Scientist: The target is dTTP/UTP pyrophosphatase from Alteromonadaceae: MASERDLPRVILASASSRRHELLSHILSNFEVQTADIDETPKSDELPAALVGRLAKSKALAIWHKNPDAIVIGADTIVTLGHEIFGKPKSQNDSIAILKKLSEKRHTVMTGVAIISASKNLSKVVKTEVEFACLSTKQIQNYWQTGEPQDKAGSYAIQGIGGKFVKQITGSYSNVVGLPLVETQLMLAEMGIHE

The starting minibinder is: MKVALVYKDGGEPRKEIFQKPEHLFYYFGELLASLVKDPEQKKKLVEEFRKLRKIEGITLEKVIELAKKFKEKMKKEFGVEVDLLKVIKE

Here is the predicted structure of the unmutated complex.
């Protein structure tokens, strides 16, 4: 029976439980593998270029180990103007980040890359997020929950940090970490339909 | 207030929890769009939800009303059913 051999393996190159959960809405089966990559921005690298490059690098690192698979890589950054906010390094860093985002419209960018032996696709999806006014006490209390500590921009829209979000313009799932509509369209172009 | 979207997808129960009713509505719109196979109709559905997401102060009651409206639209236009919507309040 040769037909079952033709079904591609799909691997999500991300340890993010949020991306795993999001991808499960468009794929019934996939594997998770991760590899460490150098996430250091290049000199003068623009935010969209950075997030797109990191998404590709994550997918490529796993694809090299699994050249018969289709590998999905993603990366998410939070920006205000040209400033990029990664995961907070400490409570003080979280306070500084969230004070800068307070009462402003910032941009969340997610890069998605899908890599296979025959075809490579990539896209950077942007969504604007407006924060309410945040007090130092709210930010400090939020840090104590543990939620912001592994999140770009020091918040999660789906979780407790969602109370900070006044409005979004664009894709909710993009802010969470994987733009569902765009990812599904890219998967369809790779021949994966569910 | 916490709210939950509970539904079945291919017979599998799914539960998504949100801090605000409007976040549930944002996610619901993207979930429904992901179920539409025709790219042009998918784009139109996303734009329809985008316009509705500009409504300020959307209440849980309004979200429930819109979810029912779109559940019927999905069934009639695409043959897709969303089995259950449920809200958990704090």
């Amino acid at each position: 029976m040769a037909s079952e051999r033709d079904l591609p393996r799909v691997i999500l190159a991300s340890a993010s439980s949020r991306r795993h959960e999001l991808l499960s809405h468009i794929l019934s089966n996939f594997e998770v593998q991760t590899a460490d990559i150098d996430e250091t921005p290049k000199s003068d690298e623009l935010p969209a270029a950075l997030v797109g490059r990191l998404a590709k690098s994550k997918a490529l690192a796993i694809w090299h180990k699994n050249p018969d698979a289709i590998v999905i890589g993603a990366d998410t950054i939070v920006t205000l103007g040209h400033e990029i906010f990664g995961k907070p390094k400490s409570q003080n860093d979280s306070i500084a980040i969230l004070k800068k985002l307070s009462e402003k419209r910032h941009t969340v960018m997610t890069g998605v890359a899908i890599i296979s032996a025959s075809k490579n696709l990539s896209k950077v999806v942007k969504t604007e997020v407006e924060f309410a006014c945040l007090s130092t006490k709210q930010i400090q209390n939020y840090w104590q929950t543990g939620e912001p500590q592994d999140k770009a921009g020091s918040y999660a829209i789906q979780g407790i940090g969602g109370k900070f979000v006044k409005q979004i313009t664009g894709s909710y799932s993009n802010v969470v970490g994987l733009p569902l509509v765009e990812t599904q369209l890219m998967l369809a172009e790779m021949g994966i339909h569910e | 207030m916490k709210v939950a979207l509970v539904y079945k997808d291919g017979g599998e129960p799914r539960k998504e929890i949100f801090q605000k009713p409007e976040h549930l509505f944002y996610y619901f719109g993207e979930l429904l769009a992901s179920l539409v196979k025709d790219p042009e109709q998918k784009k139109k559905l996303v734009e329809e939800f985008r316009k509705l997401r500009k409504i300020e102060g959307i209440t849980l009651e309004k979200v429930i009303e819109l979810a029912k409206k779109f559940k019927e639209k999905m069934k009639k236009e695409f043959g897709v059913e969303v089995d259950l919507l449920k809200v958990i309040k704090e």

All structures and binding outcomes here are computed, not measured. What does the replacement E30V do?

Colleague: E30, in the binder's first helix, hydrogen-bonds to target S171 and S173 and the backbone of Y172 and S173. The result is a large predicted loss, with no reliable binding arrangement. Valine's side chain cannot make those bonds, which probably anchor the helix.

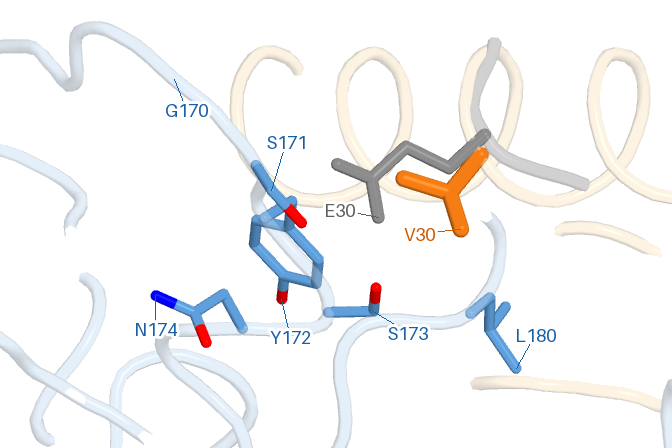
E30V is overlaid on the earlier pose near target S171, Y172 and S173, with the old side chain gray, the new one orange and target residues blue. Here and below, any dashes link polar atoms that lie close in one sampled model; some don't hold up in repeat predictions, and the text doesn't count them.

Scientist: What about R14D, K20N and H23W together?

Colleague: R14 grazes target S24 and H25, K20 meets target K163 and the V165 backbone, and H23 rests against target G162 and Y172. Predicted affinity is much lower, and the binder's placement becomes uncertain. Tryptophan may crowd its site, but the effects cannot be separated.

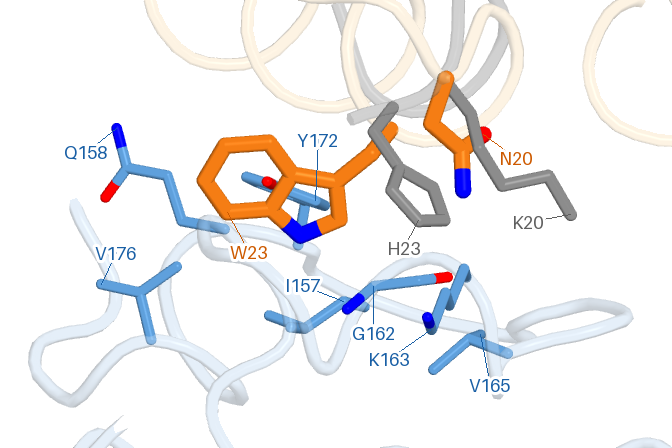
H23W and K20N are overlaid on the earlier pose near target G162, K163, V165 and Y172.

Scientist: And A33I?

Colleague: A33, in the first helix, only brushes target V181. The variant comes out far behind in the prediction, without a dependable pose. The extra bulk may be hard to accommodate in this particular sequence.

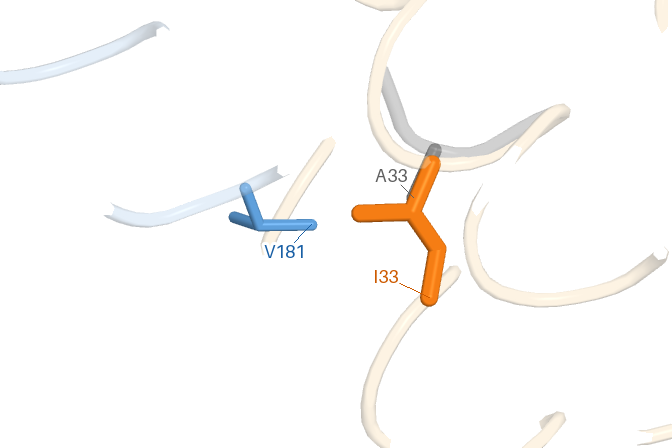
A33I is overlaid on the earlier pose beside target V181.

Scientist: Suppose A33I comes with D9V and K86E?

Colleague: Loop residue D9 grazes target H25, and K86 has no lasting contact. This is a predicted gain, and all three enter the running best. I33 now packs against target V181, a hydrophobic match, while V9 and E86 make no stable contact. Since A33I alone loses, its effect evidently depends on its companions, in a way the contacts don't explain.

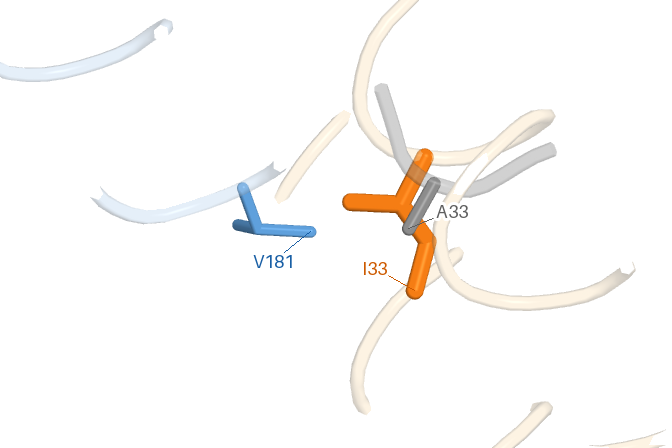
A33I is shown beside target V181.

Scientist: From there, what do Y7H and E30N do?

Colleague: Y7, on the first strand, hydrogen-bonds to target H25, and E30 holds target S171 through S173. The pair is predicted to impair binding severely, leaving no clear pose. Shorter, neutral asparagine probably cannot reproduce glutamate's bonds, though Y7H may contribute.

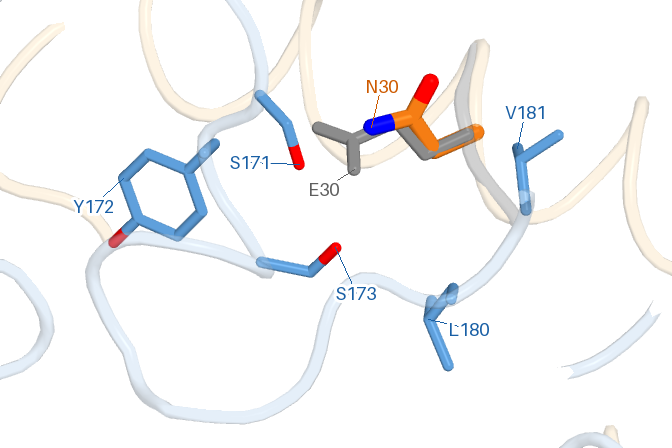
E30N is overlaid on the earlier pose near target S171, Y172 and S173.

Scientist: How about E22I and K69E?

Colleague: Neither helical position steadily touches the target. Predicted affinity is higher, so both join the running best. I22 just brushes target K166, and E69 makes no lasting contact. Binder H23 and Y26 gain hydrogen bonds to the backbone of target V165 and I168, respectively, so the benefit may be indirect.

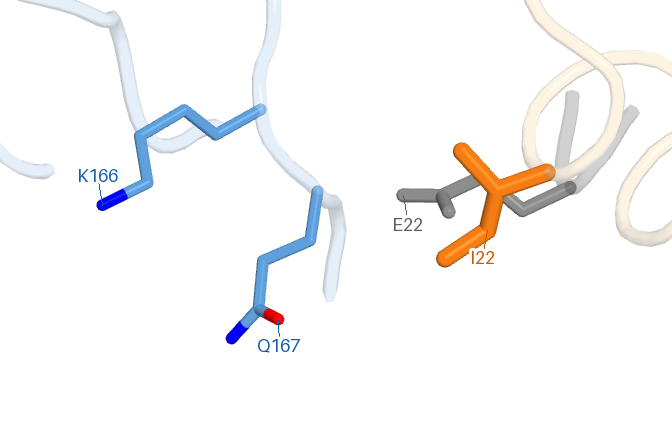
E22I is shown near target K166 and Q167.

Scientist: What happens with K20N and S34E?

Colleague: K20 meets target K163 and V165, while S34 lightly touches target I26, V181 and Q184. Predicted binding is about unchanged, and the running best stays. The binder sits differently, however, with N20 disengaged and E34 near the like charge of target E21. The tie therefore says little about the original arrangement.

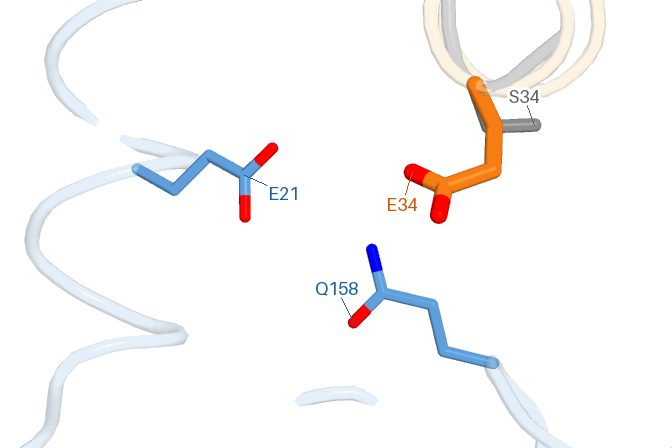
S34E is shown near target E21 and Q158, with the old binder overlaid on the new pose.

Scientist: And E16N alone?

Colleague: E16, on the second strand, lies near the similarly negative target E21. The variant comes out behind in the prediction. N16 has no steady partner, and the pose changes. Removing a repulsion might be expected to help, so the local contacts don't explain this.

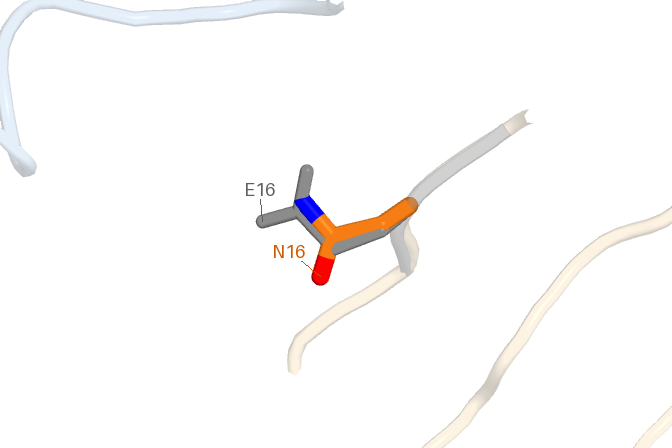
E16N is shown with the old binder overlaid on the new pose and no target residue close enough to draw.

Scientist: What about Y27H with E30F?

Colleague: Y27 hydrogen-bonds to target H25 and lies against Y172 and L180, while binder E30 holds the target's serines. The predicted loss is large, and no convincing pose emerges. Phenylalanine cannot supply glutamate's hydrogen bonds, a likely cause, although losing the tyrosine could also matter.

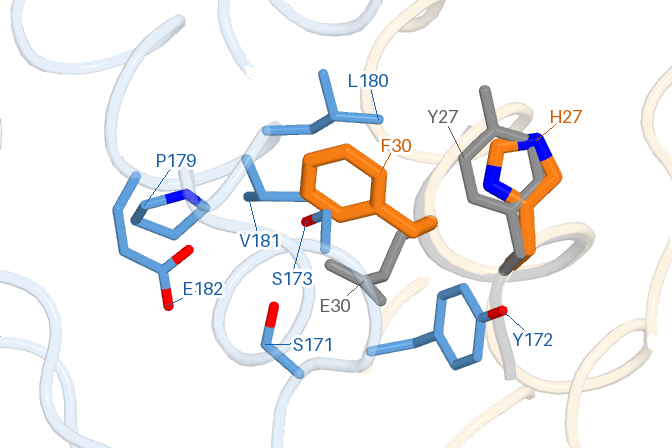
E30F and Y27H are overlaid on the earlier pose near target S171, Y172, S173 and L180.

Scientist: How does a step with F18D, Q19S and I33V fare?

Colleague: F18 rests on target Y172, Q19 contacts target G159, G162 and K163, and I33 meets target V181. Predicted affinity is far lower, with placement unresolved. All three side chains shrink, so lost packing is plausible, but none can be singled out.

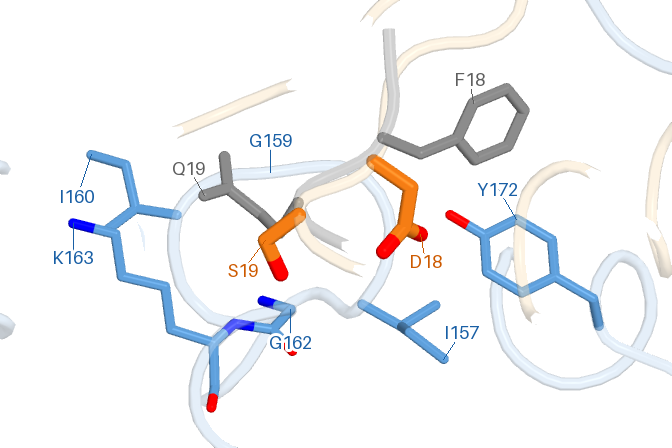
Q19S and F18D are overlaid on the earlier pose near target G159, G162, K163 and Y172.

Scientist: And R14H with Y26W?

Colleague: R14 now hydrogen-bonds to target S24 and H25. Y26 lies against target I168 and Y172 and bonds to the I168 backbone. This step comes out far behind in the prediction. H14 touches target H25 and bonds to E21, while W26 packs against target Q167, I168 and Y172. Both positions lose their earlier hydrogen bonds, which the new contacts apparently cannot offset.

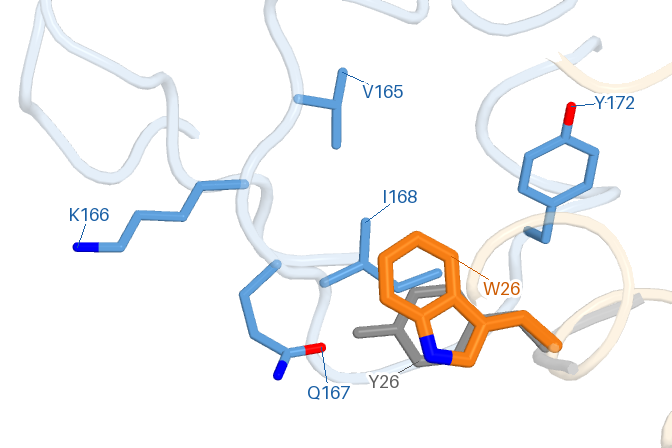
Y26W is shown near target Q167, I168 and Y172.

Scientist: What do Y7W, Y27K and R53V do?

Colleague: Both tyrosines hydrogen-bond to target H25, and R53 bonds to the target's G170 backbone. Together they are predicted to impair binding greatly, and the pose is unreliable. Disrupting the tyrosine pair may be responsible, but this step doesn't isolate it.

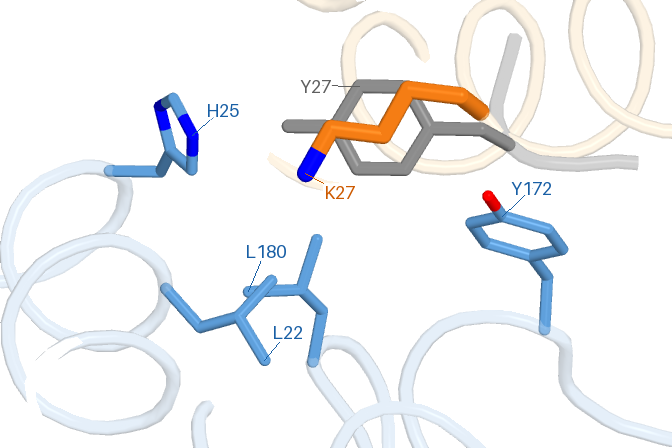
Y27K is overlaid on the earlier pose near target H25, Y172 and L180.

Scientist: What about E30R?

Colleague: E30 still bonds to target S171 through S173. There is a large predicted loss, with no settled placement. Arginine is longer and donates hydrogen bonds, whereas this site seems to need an acceptor.

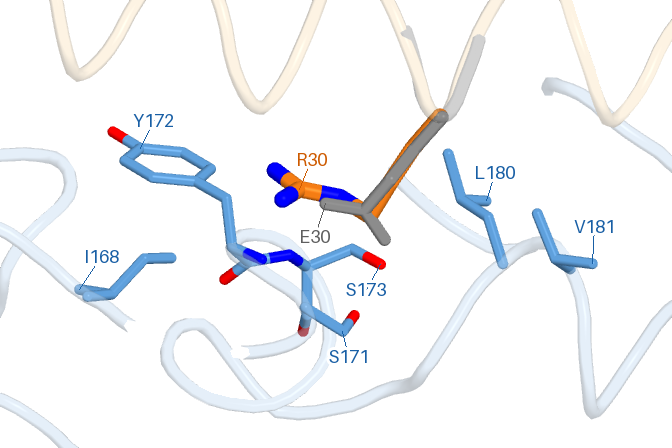
E30R is overlaid on the earlier pose near target S171, Y172 and S173.

Scientist: And R53T?

Colleague: R53 reaches from the second helix to the target's G170 backbone. The predicted gain is large, making this the running best. T53 merely brushes target I168. Binder Q19 gains packing against target I160, and binder S34 against target V181, while some other contacts disappear. A shorter side chain may let the binder settle more favorably, though the earlier combination containing R53V suggests that this cannot outweigh every other change.

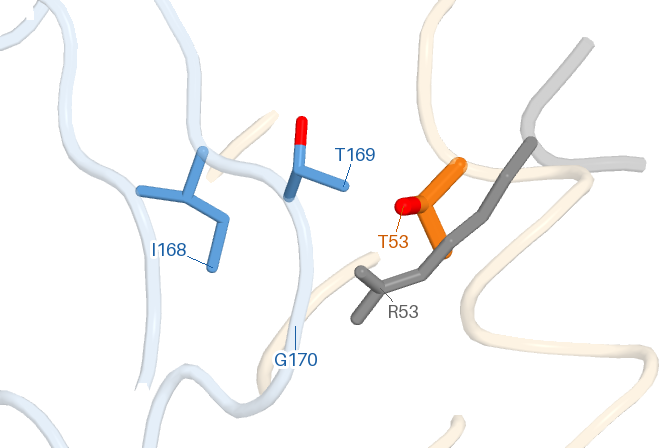
R53T is shown near target I168, T169 and G170.

Scientist: How about I17Q, Y26V and K37T?

Colleague: I17 grazes target Q158, Y26 engages target I168 and Y172, and K37 has no regular partner. Predicted affinity is lower. Q17 and T37 change little locally, while V26 keeps target Y172 but loses the packing and backbone bond at I168. That is the likeliest cause, though it isn't isolated.

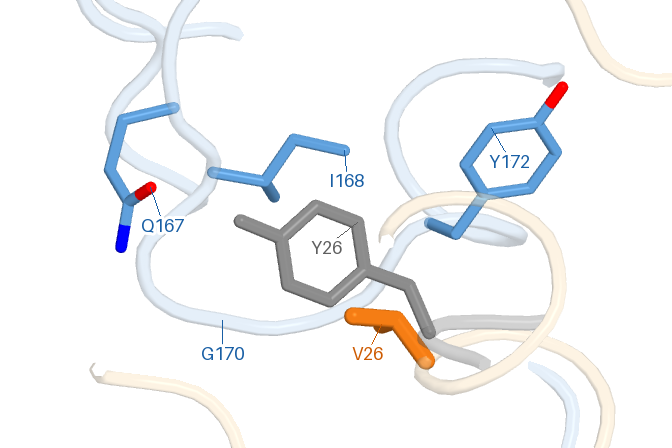
Y26V is shown near target I168 and Y172.

Scientist: What happens with I33W and S34R?

Colleague: I33 sits against target V181, and S34 against target L180 and V181. The variant falls far behind in the prediction and lacks a trustworthy pose. Two bulky side chains, one charged, probably overcrowd this hydrophobic patch.

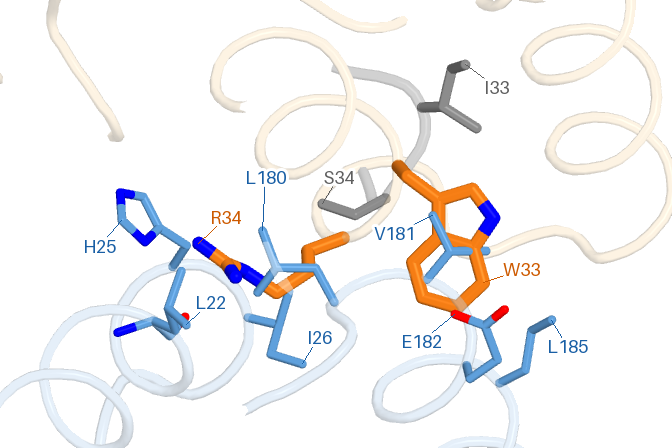
I33W and S34R are overlaid on the earlier pose near target L180 and V181.

Scientist: And K20D with K54T?

Colleague: Both lysines sit in loops, K20 bonding to the target's V165 backbone and K54 lying against target Q167. Predicted affinity is much lower, with no clear arrangement. Aspartate cannot donate a hydrogen bond as lysine does, but removing two positive charges or the Q167 contact could also matter.

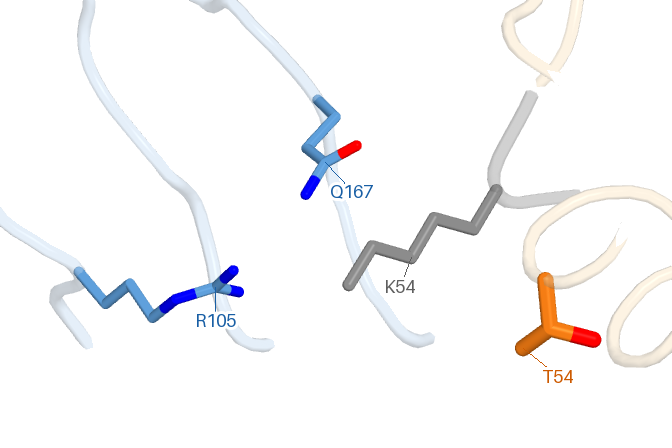
K54T is overlaid on the earlier pose near target R105 and Q167.

Scientist: What does E30R do with T53 in place?

Colleague: E30 retains its bonds to target S171 through S173, but now lies near the negative target E182. The replacement is again predicted to impair binding severely, leaving placement uncertain. The hydrogen bonds apparently matter more than relieving that repulsion.

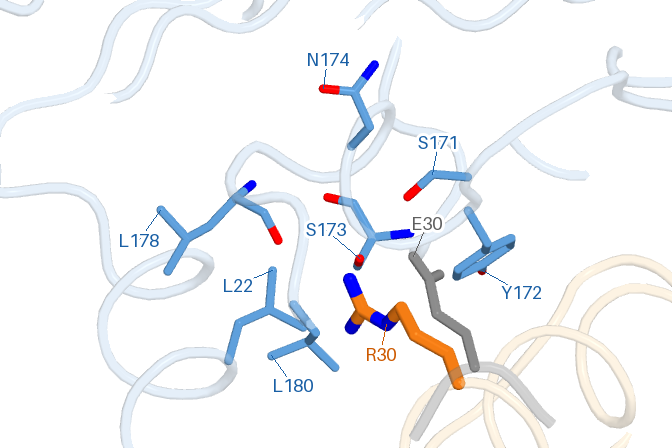
E30R is overlaid on the earlier pose near target S171, Y172, S173 and N174.

Scientist: Which design is best overall?

Colleague: The one carrying D9V, E22I, A33I, R53T, K69E and K86E, which is far ahead of the start in predicted binding and has a confidently modelled interface: MKVALVYKVGGEPRKEIFQKPIHLFYYFGELLISLVKDPEQKKKLVEEFRKLTKIEGITLEKVIELAKEFKEKMKKEFGVEVDLLEVIKE

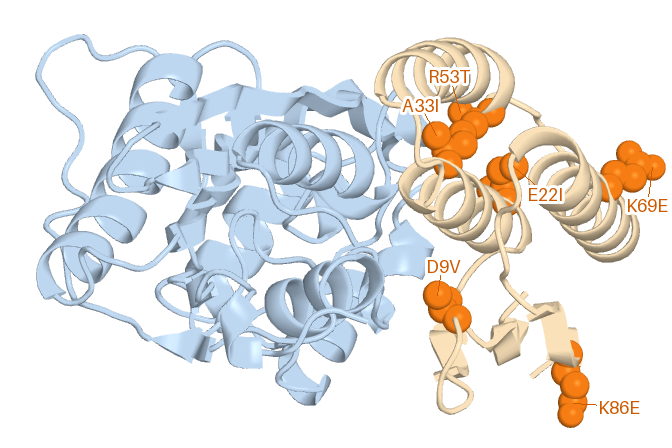
The final complex shows the target in pale blue and the binder in pale orange, with side chains that differ from the start as orange spheres.

Scientist: So what does this target want from a binder?

Colleague: Above all, the predictions favor glutamate at binder position 30, hydrogen-bonding to target S171 through S173. Around it, they favor F18, H23, Y26 and Y27 against target Y172, and hydrogen bonds from Y7, R14 and Y27 to target H25. Binder K20 and H23 bond to the target's V165 backbone, and binder Y26 to its I168 backbone. Support for these surrounding positions comes from combined replacements, so it is less certain.

The predictions also favor threonine over arginine at 53, and keeping E16. Beside target L180 and V181, binder I33 and a small residue at 34 fit, although I33 comes out ahead only alongside V9 and E86. They argue against replacing E30, stripping the aromatic contacts, trading hydrogen bonds for bulk, or crowding positions 33 and 34.